Side-chain swaps in an antibody Fv against a DUF6894 protein

The binder covers a surface of strands, loops and a short stretch of helix on a DUF6894 domain-containing protein from Methylobacteriaceae. Nonpolar patches lie there among several acidic side chains and an arginine. All complexes here are modeled, and all binding outcomes are predicted from them rather than measured.

Target: MPVFFFDVCARGRLETDETGLELASAEAAYLEAYAAIPGLTAELLRAGDQAVGYSFVVTNEAERVLFEIPFHEILGRP

Starting Fv: VH: EVTLKESGPALVKPTQTLTLTCTFSGFSLSTPTMYVGWIRQPPGKALEWLANITRRDKKTYNPSLKNRLTISKDTSKNQVVLTMTNMDPVDTATYYCARHGRIPFDVWGQGTMVTVSS VL: DIQMTQSPSSLSASVGDRVTITCLASEDIEFLLAWYQQKPGKAPKLLIYAASTLHSGVPSRFSGSGSGTDYTLTISSLQPEDFATYYCQQGVSDPLTFGGGTKVEIK

Co-folded model of the target and the binder:
């Protein structure tokens, strides 16, 4: 199965995922990132931070960015 | 403002090596998620991806051309260099460099036309 | 390698027409599809990425849809400035591949 890396961009600082996760597809990777955001946002709030300026940047094994999901976009639909 | 500009020779003889330089501004390859890629387009034909280089120096090449292509970068100069060996008239094309990041190829250079003929 | 087949290769339409361009991938590209517009003598311009996301500054008359192997670009009301060639591009696997292009001519 392909491996996807779930980097977190925090206001210009990239926290890289050095491990990755084996998933069936890029769509599965999108759903995985989408599902993780509410919990991560709760942790940020508990630590006195905010979700604004945070995003998942999902890459493949070639280090190519496939998509980005801003945390606040999921929580605050336009 | 983000810009990229290709530079190199307009005319190359068959068998010679082509060296193209992409000079960019408004972003840095040390910035997370930023890549530069090279794409070419023969006159009147479709776009063909050639190579990418990432901030961590990961290089990927079109497999049909991989033995002819070399990509490198100089982050301090905001430059990416593509070298293509053993040029042939079929390699006549406009060569573009483009930025790829969180959004696929969102900013392109104007392109440079390279003609391969004797 | 993933082959991208665009249809039609060219079309003629009038200002105000609804135009639909299709892109067929040889295998599932998992919504990772981009559309580019290219005018003669100019570099391509990104219109849509992730199958349906409009790039910043692109008019809302452009839209994208599709999943799996079948994708479409729609121009809801063709304008004179939309005369161009349109390319799709898959972003799921290397080598990155483009469709053959669709030339849109205004009658």
């Amino acid at each position: 199965m392909p491996v996807f890396f779930f980097d977190v961009c925090a206001r210009g600082r990239l926290e890289t995922d050095e491990t990755g996760l084996e998933l069936a597809s890029a769509e599965a990777a999108y759903l995985e990132a989408y599902a993780a955001i509410p919990g991560l946002t709760a942790e940020l709030l508990r630590a006195g931070d905010q979700a604004v300026g945070y995003s998942f940047v999902v890459t493949n094994e070639a280090e190519r960015v496939l998509f980005e999901i801003p945390f606040h976009e999921i929580l605050g639909r336009p | 403002e983000v810009t990229l500009k290709e530079s190199g020779p307009a005319l190359v003889k068959p068998t010679q090596t082509l060296t193209l330089t992409c000079t960019f501004s408004g972003f840095s390859l040390s910035t997370p998620t930023m890549y530069v890629g090279w794409i070419r387009q023969p006159p009147g034909k479709a776009l063909e991806w050639l190579a990418n280089i990432t901030r961590r120096d990961k290089k990927t090449y079109n497999p049909s051309l991989k033995n002819r292509l070399t990509i490198s970068k100089d982050t301090s100069k905001n430059q990416v260099v593509l070298t293509m060996t053993n040029m042939d008239p079929v390699d006549t094309a406009t060569y573009y460099c483009a930025r790829h990041g969180r959004i696929p190829f969102d900013v392109w250079g104007q392109g440079t036309m390279v003609t391969v003929s004797s | 390698d993933i082959q991208m087949t665009q249809s039609p290769s060219s079309l003629s339409a009038s200002v105000g027409d609804r135009v639909t361009i299709t892109c067929l991938a040889s295998e599932d590209i998992e919504f990772l599809l981009a559309w580019y517009q290219q005018k003669p003598g100019k570099a391509p311009k990104l219109l849509i990425y992730a199958a349906s996301t409009l790039h910043s500054g692109v008019p809302s008359r452009f839209s994208g849809s599709g999943s799996g192997t079948d994708y479409t670009l729609t121009i809801s009301s063709l304008q004179p400035e939309d005369f161009a060639t349109y390319y799709c591009q898959q972003g799921v696997s290397d080598p990155l591949t483009f469709g053959g292009g669709t030339k849109v001519e205004i009658k």

Numbering is sequential along each chain, and binder residues are marked heavy or light.

1. The first mutant is heavy T54→I + heavy R55→Q, in CDR-H2. The threonine hydrogen-bonds to target E63, while the arginine grazes target T16. For this binder, predicted association is disfavored relative to the starting design. No reliable pose emerges, but isoleucine has no hydroxyl to offer the glutamate, which may contribute.

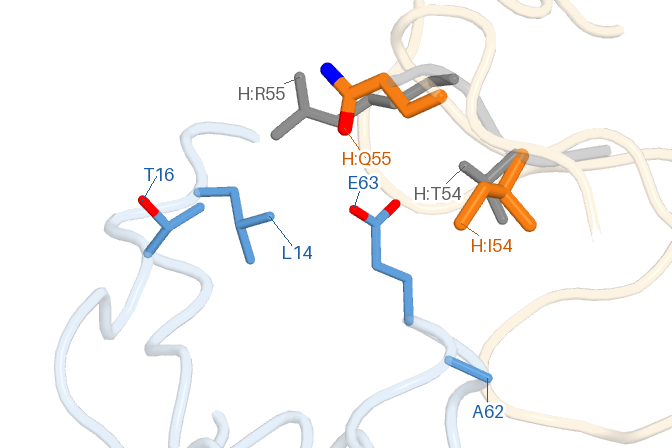
Heavy T54→I + heavy R55→Q overlaid on the earlier pose near target T16 and E63, with old side chains gray, new ones orange and target residues blue. These views use one predicted model apiece and draw its polar contacts as dashes; the text counts only contacts that most of the models share.

2. Heavy G101→Y + light D94→K replaces a CDR-H3 glycine that brushes target V65 and a CDR-L3 aspartate salt-bridged to target R64. Here the swaps lower predicted binding. The new contacts are uncertain, though lysine would plausibly repel the arginine that aspartate attracts.

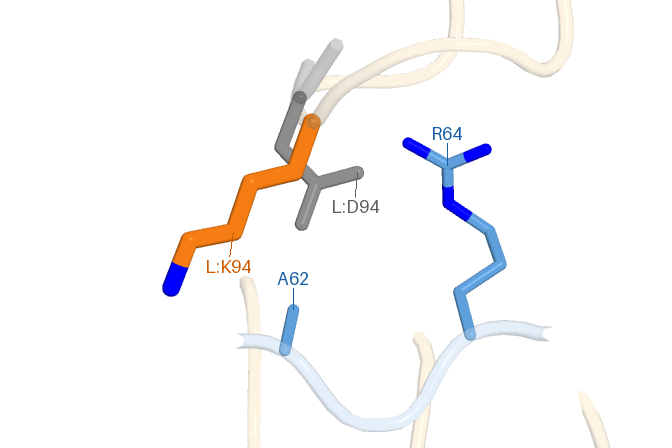
Light D94→K overlaid on the earlier pose near target A62 and R64.

3. Heavy G101→W + light F31→K changes the same glycine and a CDR-L1 ring resting on target E27, Y30 and F67. If tested, this mutant is expected to come out behind the starting design. Its placement is unresolved; crowding by tryptophan or lost aromatic packing could be responsible.

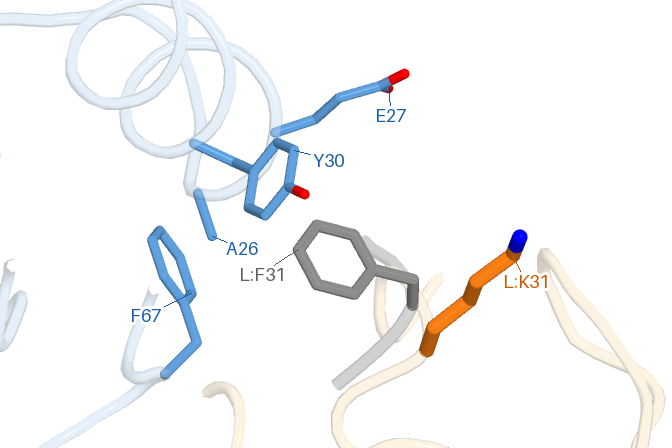
Light F31→K beside target E27, Y30 and F67.

4. Heavy P32→S + light G91→S alters a CDR-H1 proline lying against target L14 and a CDR-L3 glycine whose backbone hydrogen-bonds to target R64. In the prediction, the pair appears to compromise binding. Without a dependable pose, losing proline's rigidity and nonpolar contact is only a possible cause.

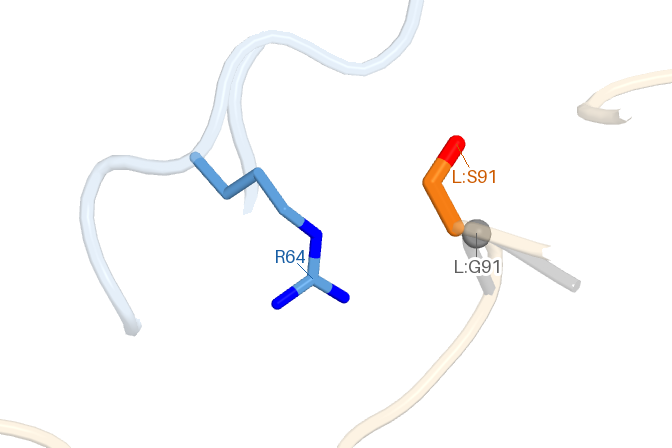
Light G91→S beside target R64.

5. Heavy Y35→K + heavy R55→K replaces a CDR-H1 tyrosine packed against target R64 and the arginine near target T16. For this mutant, predicted association is disfavored relative to the start, which remains the best design so far. The model settles on no clear pose, but a lysine facing target R64 would probably be repelled.

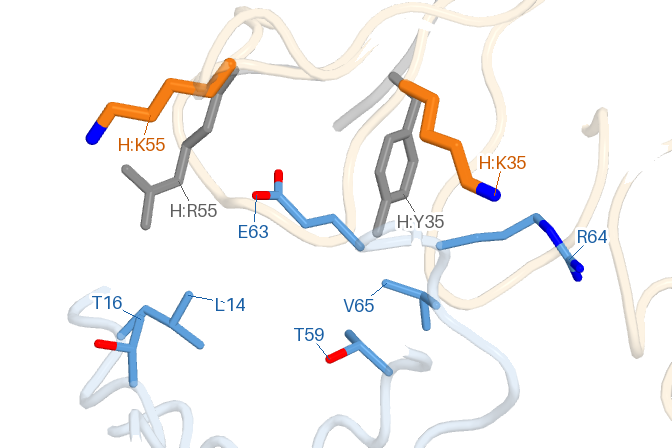
Heavy Y35→K + heavy R55→K overlaid on the earlier pose near target T16 and R64.

6. Heavy T33→H + light E30→S changes a CDR-H1 threonine touching target V65 and a CDR-L1 glutamate that meets target S25 and A26, hydrogen-bonding to the latter's backbone. Here the swaps raise predicted binding greatly, and both are carried forward. Histidine hydrogen-bonds to target D7 and packs against D7, V57 and V65. Serine sits against target A26 and E27, bonding to the E27 backbone. Elsewhere, heavy R56 gains a salt bridge to target E63, while light F31 loses touch with target E27. Wider contact with the strands and less negative charge near the helix could each help.

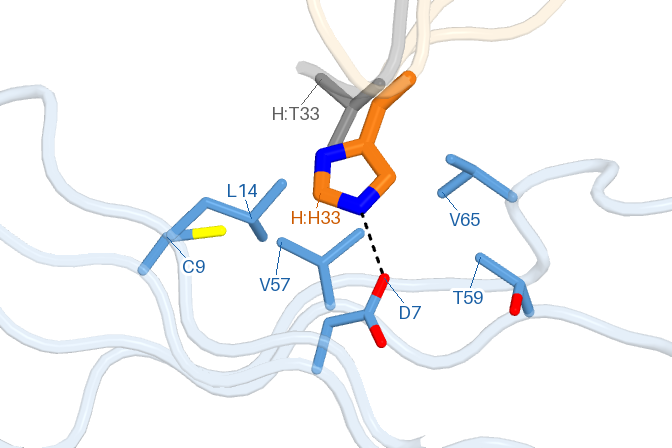
Heavy T33→H among target D7, V57 and V65.

7. Heavy H33→Y + heavy T60→F exchanges that histidine and a CDR-H2 threonine now touching target A62. If tested, the mutant is expected to fall behind the best design so far. Tyrosine keeps the histidine's contacts and adds target L14 and T59, and phenylalanine still meets target A62. Heavy K58 gains a salt bridge to target E63, but heavy R56 loses its bridge to target E18 and heavy R102 leaves target V57. The larger rings may unsettle their neighbors.

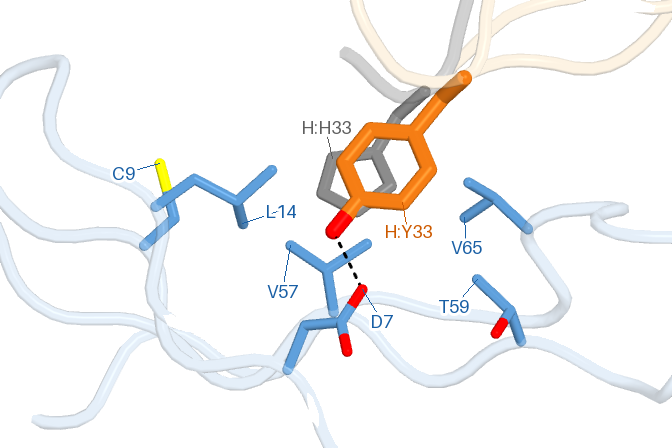
Heavy H33→Y among target D7, L14, V57 and T59.

8. Heavy H33→I + heavy R102→L removes the histidine bonded to target D7 and a CDR-H3 arginine that lies on target C9 and V57 and pairs with E68. As modeled, this appears to compromise binding severely. No trustworthy pose results, but neither new side chain can bond with those acids, a likely cost.

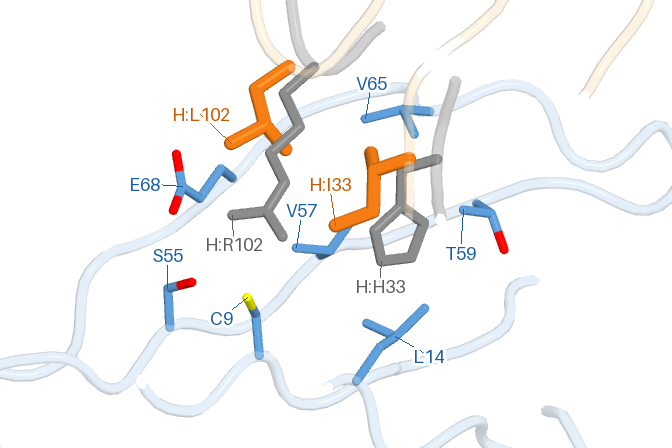
Heavy H33→I + heavy R102→L near target C9, V57, V65 and E68.

9. Heavy P32→D + light L32→K replaces the proline on target L14 and a CDR-L1 leucine nestled against target A26, L66 and F67. For this binder, predicted association is strongly disfavored relative to the best design so far. The arrangement is uncertain, but both swaps bring charges to nonpolar patches, where shedding water is probably costly.

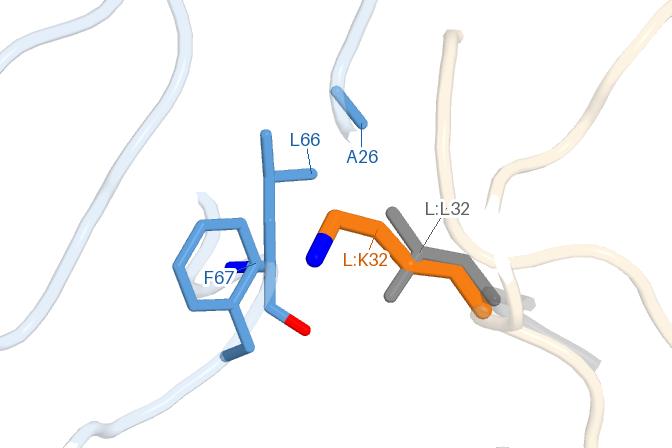
Light L32→K overlaid on the earlier pose near target A26, L66 and F67.

10. Heavy R102→Y + light D94→Q changes the residues salt-bridged to target E68 and R64, respectively. Here the swaps lower predicted binding sharply. New contacts cannot be assigned, though neutral side chains would forfeit both charge pairs, which may explain the drop.

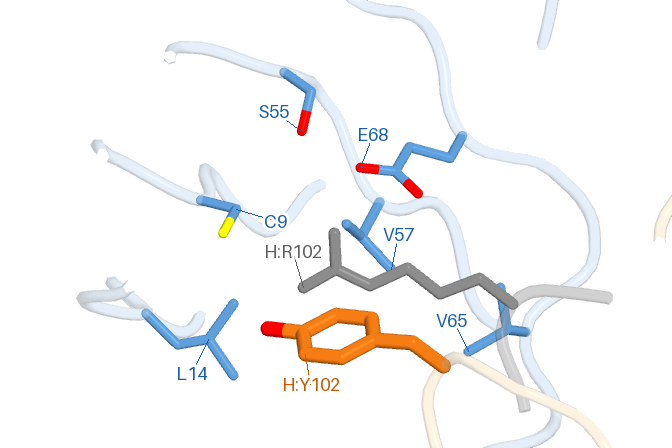
Heavy R102→Y near target C9, V57 and E68.

11. Heavy R56→H + light S30→K replaces the CDR-H2 arginine bridging target E18 and E63 and the serine bonded to the target E27 backbone. If tested, this mutant is expected to finish far behind the best design so far. Its pose is unresolved, but histidine, shorter and mostly neutral, seems unlikely to hold both glutamates.

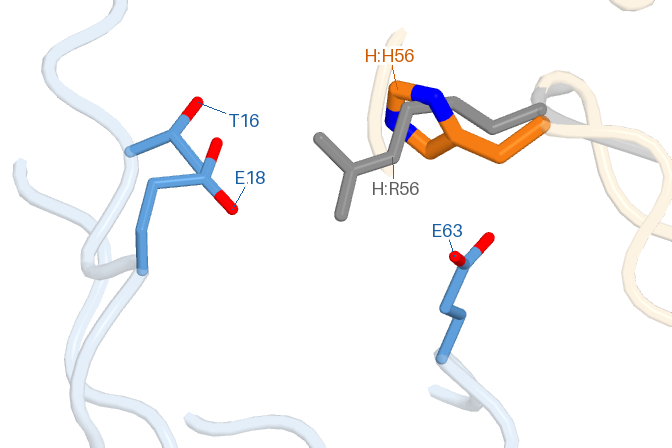
Heavy R56→H overlaid on the earlier pose near target E18 and E63.

12. Heavy Y35→E + light L32→F alters the tyrosine on target R64 and the leucine on target A26, L66 and F67. By prediction, the pair appears to compromise binding heavily. Glutamate forms a salt bridge with target R64 and phenylalanine keeps the leucine's partners, yet light S30 loses its hydrogen bond and light F31 leaves target Y30. The bulkier ring may push CDR-L1 off the helix, and the new bridge may not repay burying a charge.

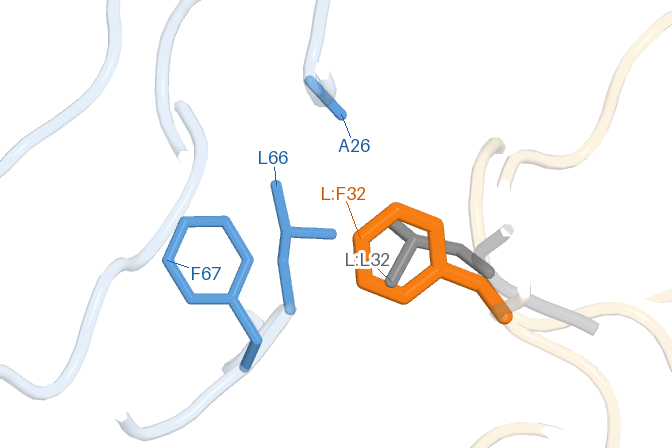
Light L32→F beside target A26, L66 and F67.

13. Heavy Y35→A + light S30→R changes the same tyrosine and the serine against target A26 and E27. For this mutant, computed association is strongly disfavored relative to the best design so far. Alanine makes no lasting target contact. Arginine lies along target E27, Y30 and F67 without the serine's hydrogen bond, and light I32's predecessor, light L32, loses target A26. Either site could account for the decline.

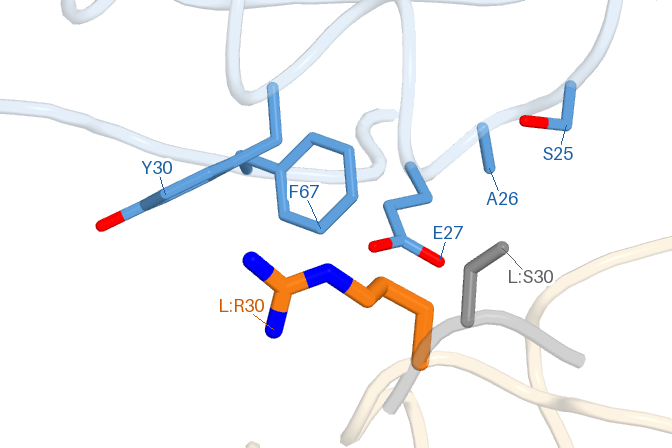
Light S30→R near target A26, E27, Y30 and F67.

14. Heavy R55→W + light L32→I replaces an arginine now skimming target L14 and the leucine on target A26, L66 and F67. Here the swaps raise predicted binding, and both are kept. Tryptophan packs against target L14, while isoleucine holds target A26 and L66 but not F67. Light F31 regains target E27, and light G91 loses its backbone bond to target R64. Better nonpolar cover of target L14 is a plausible benefit, although neither swap is tested alone.

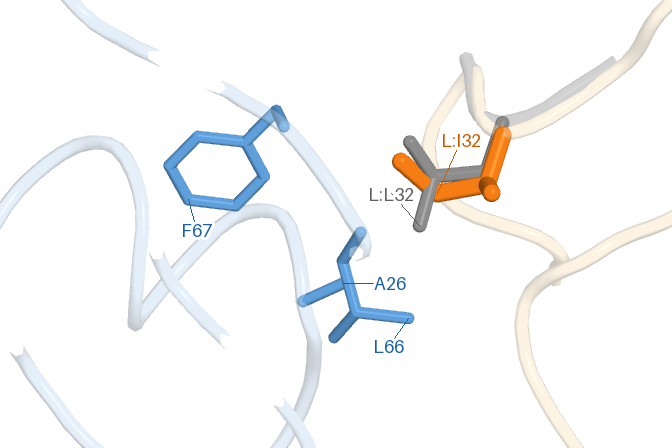
Light L32→I beside target A26, L66 and F67.

15. Heavy Y35→L + light G91→Y changes the tyrosine on target R64 and a glycine now only grazing target R64 and L66. If tested, this mutant is expected to come out ahead of the best design so far, so both swaps stay. Leucine still packs against target R64, joined by heavy H100. The new tyrosine restores the backbone bond to target R64 and covers target L66, while heavy H33 loses packing against target D7 but keeps its hydrogen bond. Together the swaps may fill the space around the arginine more snugly.

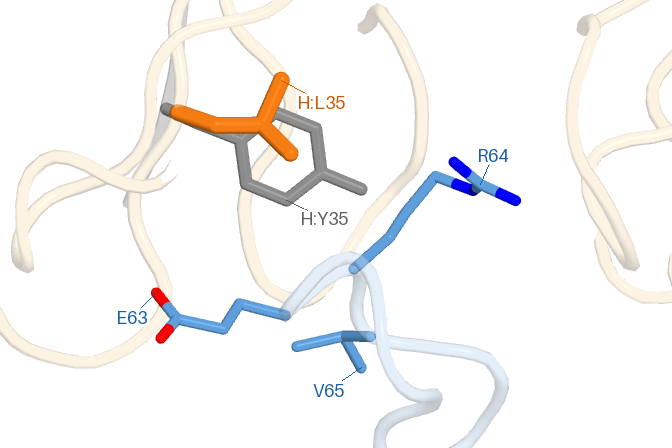
Heavy Y35→L beside target E63, R64 and V65.

Mutant 15 is the best design overall, with a confidently modeled interface and predicted binding far better than the start. It carries heavy T33→H + heavy Y35→L + heavy R55→W + light E30→S + light L32→I + light G91→Y.

Final Fv: VH: EVTLKESGPALVKPTQTLTLTCTFSGFSLSTPHMLVGWIRQPPGKALEWLANITWRDKKTYNPSLKNRLTISKDTSKNQVVLTMTNMDPVDTATYYCARHGRIPFDVWGQGTMVTVSS VL: DIQMTQSPSSLSASVGDRVTITCLASEDISFILAWYQQKPGKAPKLLIYAASTLHSGVPSRFSGSGSGTDYTLTISSLQPEDFATYYCQQYVSDPLTFGGGTKVEIK

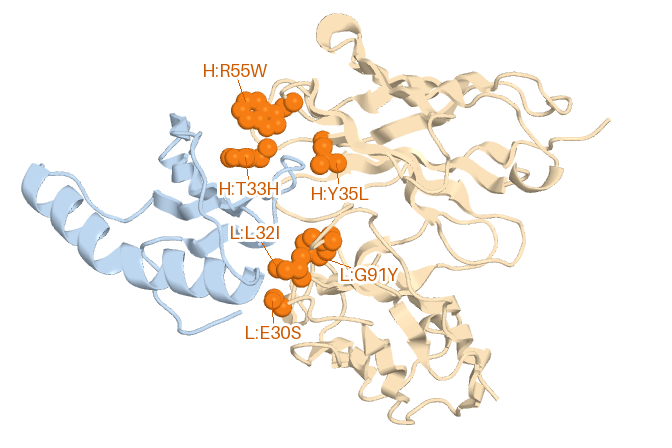
The final complex, with the target pale blue, the binder pale orange and side chains that differ from the start as orange spheres.

Because every swap comes paired, the preferences at single positions are inferences. The predictions favor surrounding target R64 with an acid at light 94, nonpolar packing from heavy L35 and light L96, and a backbone bond from light Y91. The target's acids call for arginines at heavy 56 and 102 and hydrogen-bonding partners in heavy H33 and T54. Its nonpolar patches suit heavy P32 and W55 over target L14, an aromatic ring at light 31, and light I32 and Y91 over target L66. A small polar residue fits light 30, beside the helix.

The predictions disfavor giving up the salt bridges, placing charges on nonpolar patches, and using long basic residues at light 30, charged or tiny ones at heavy 35, or large rings at heavy 101 and light 32.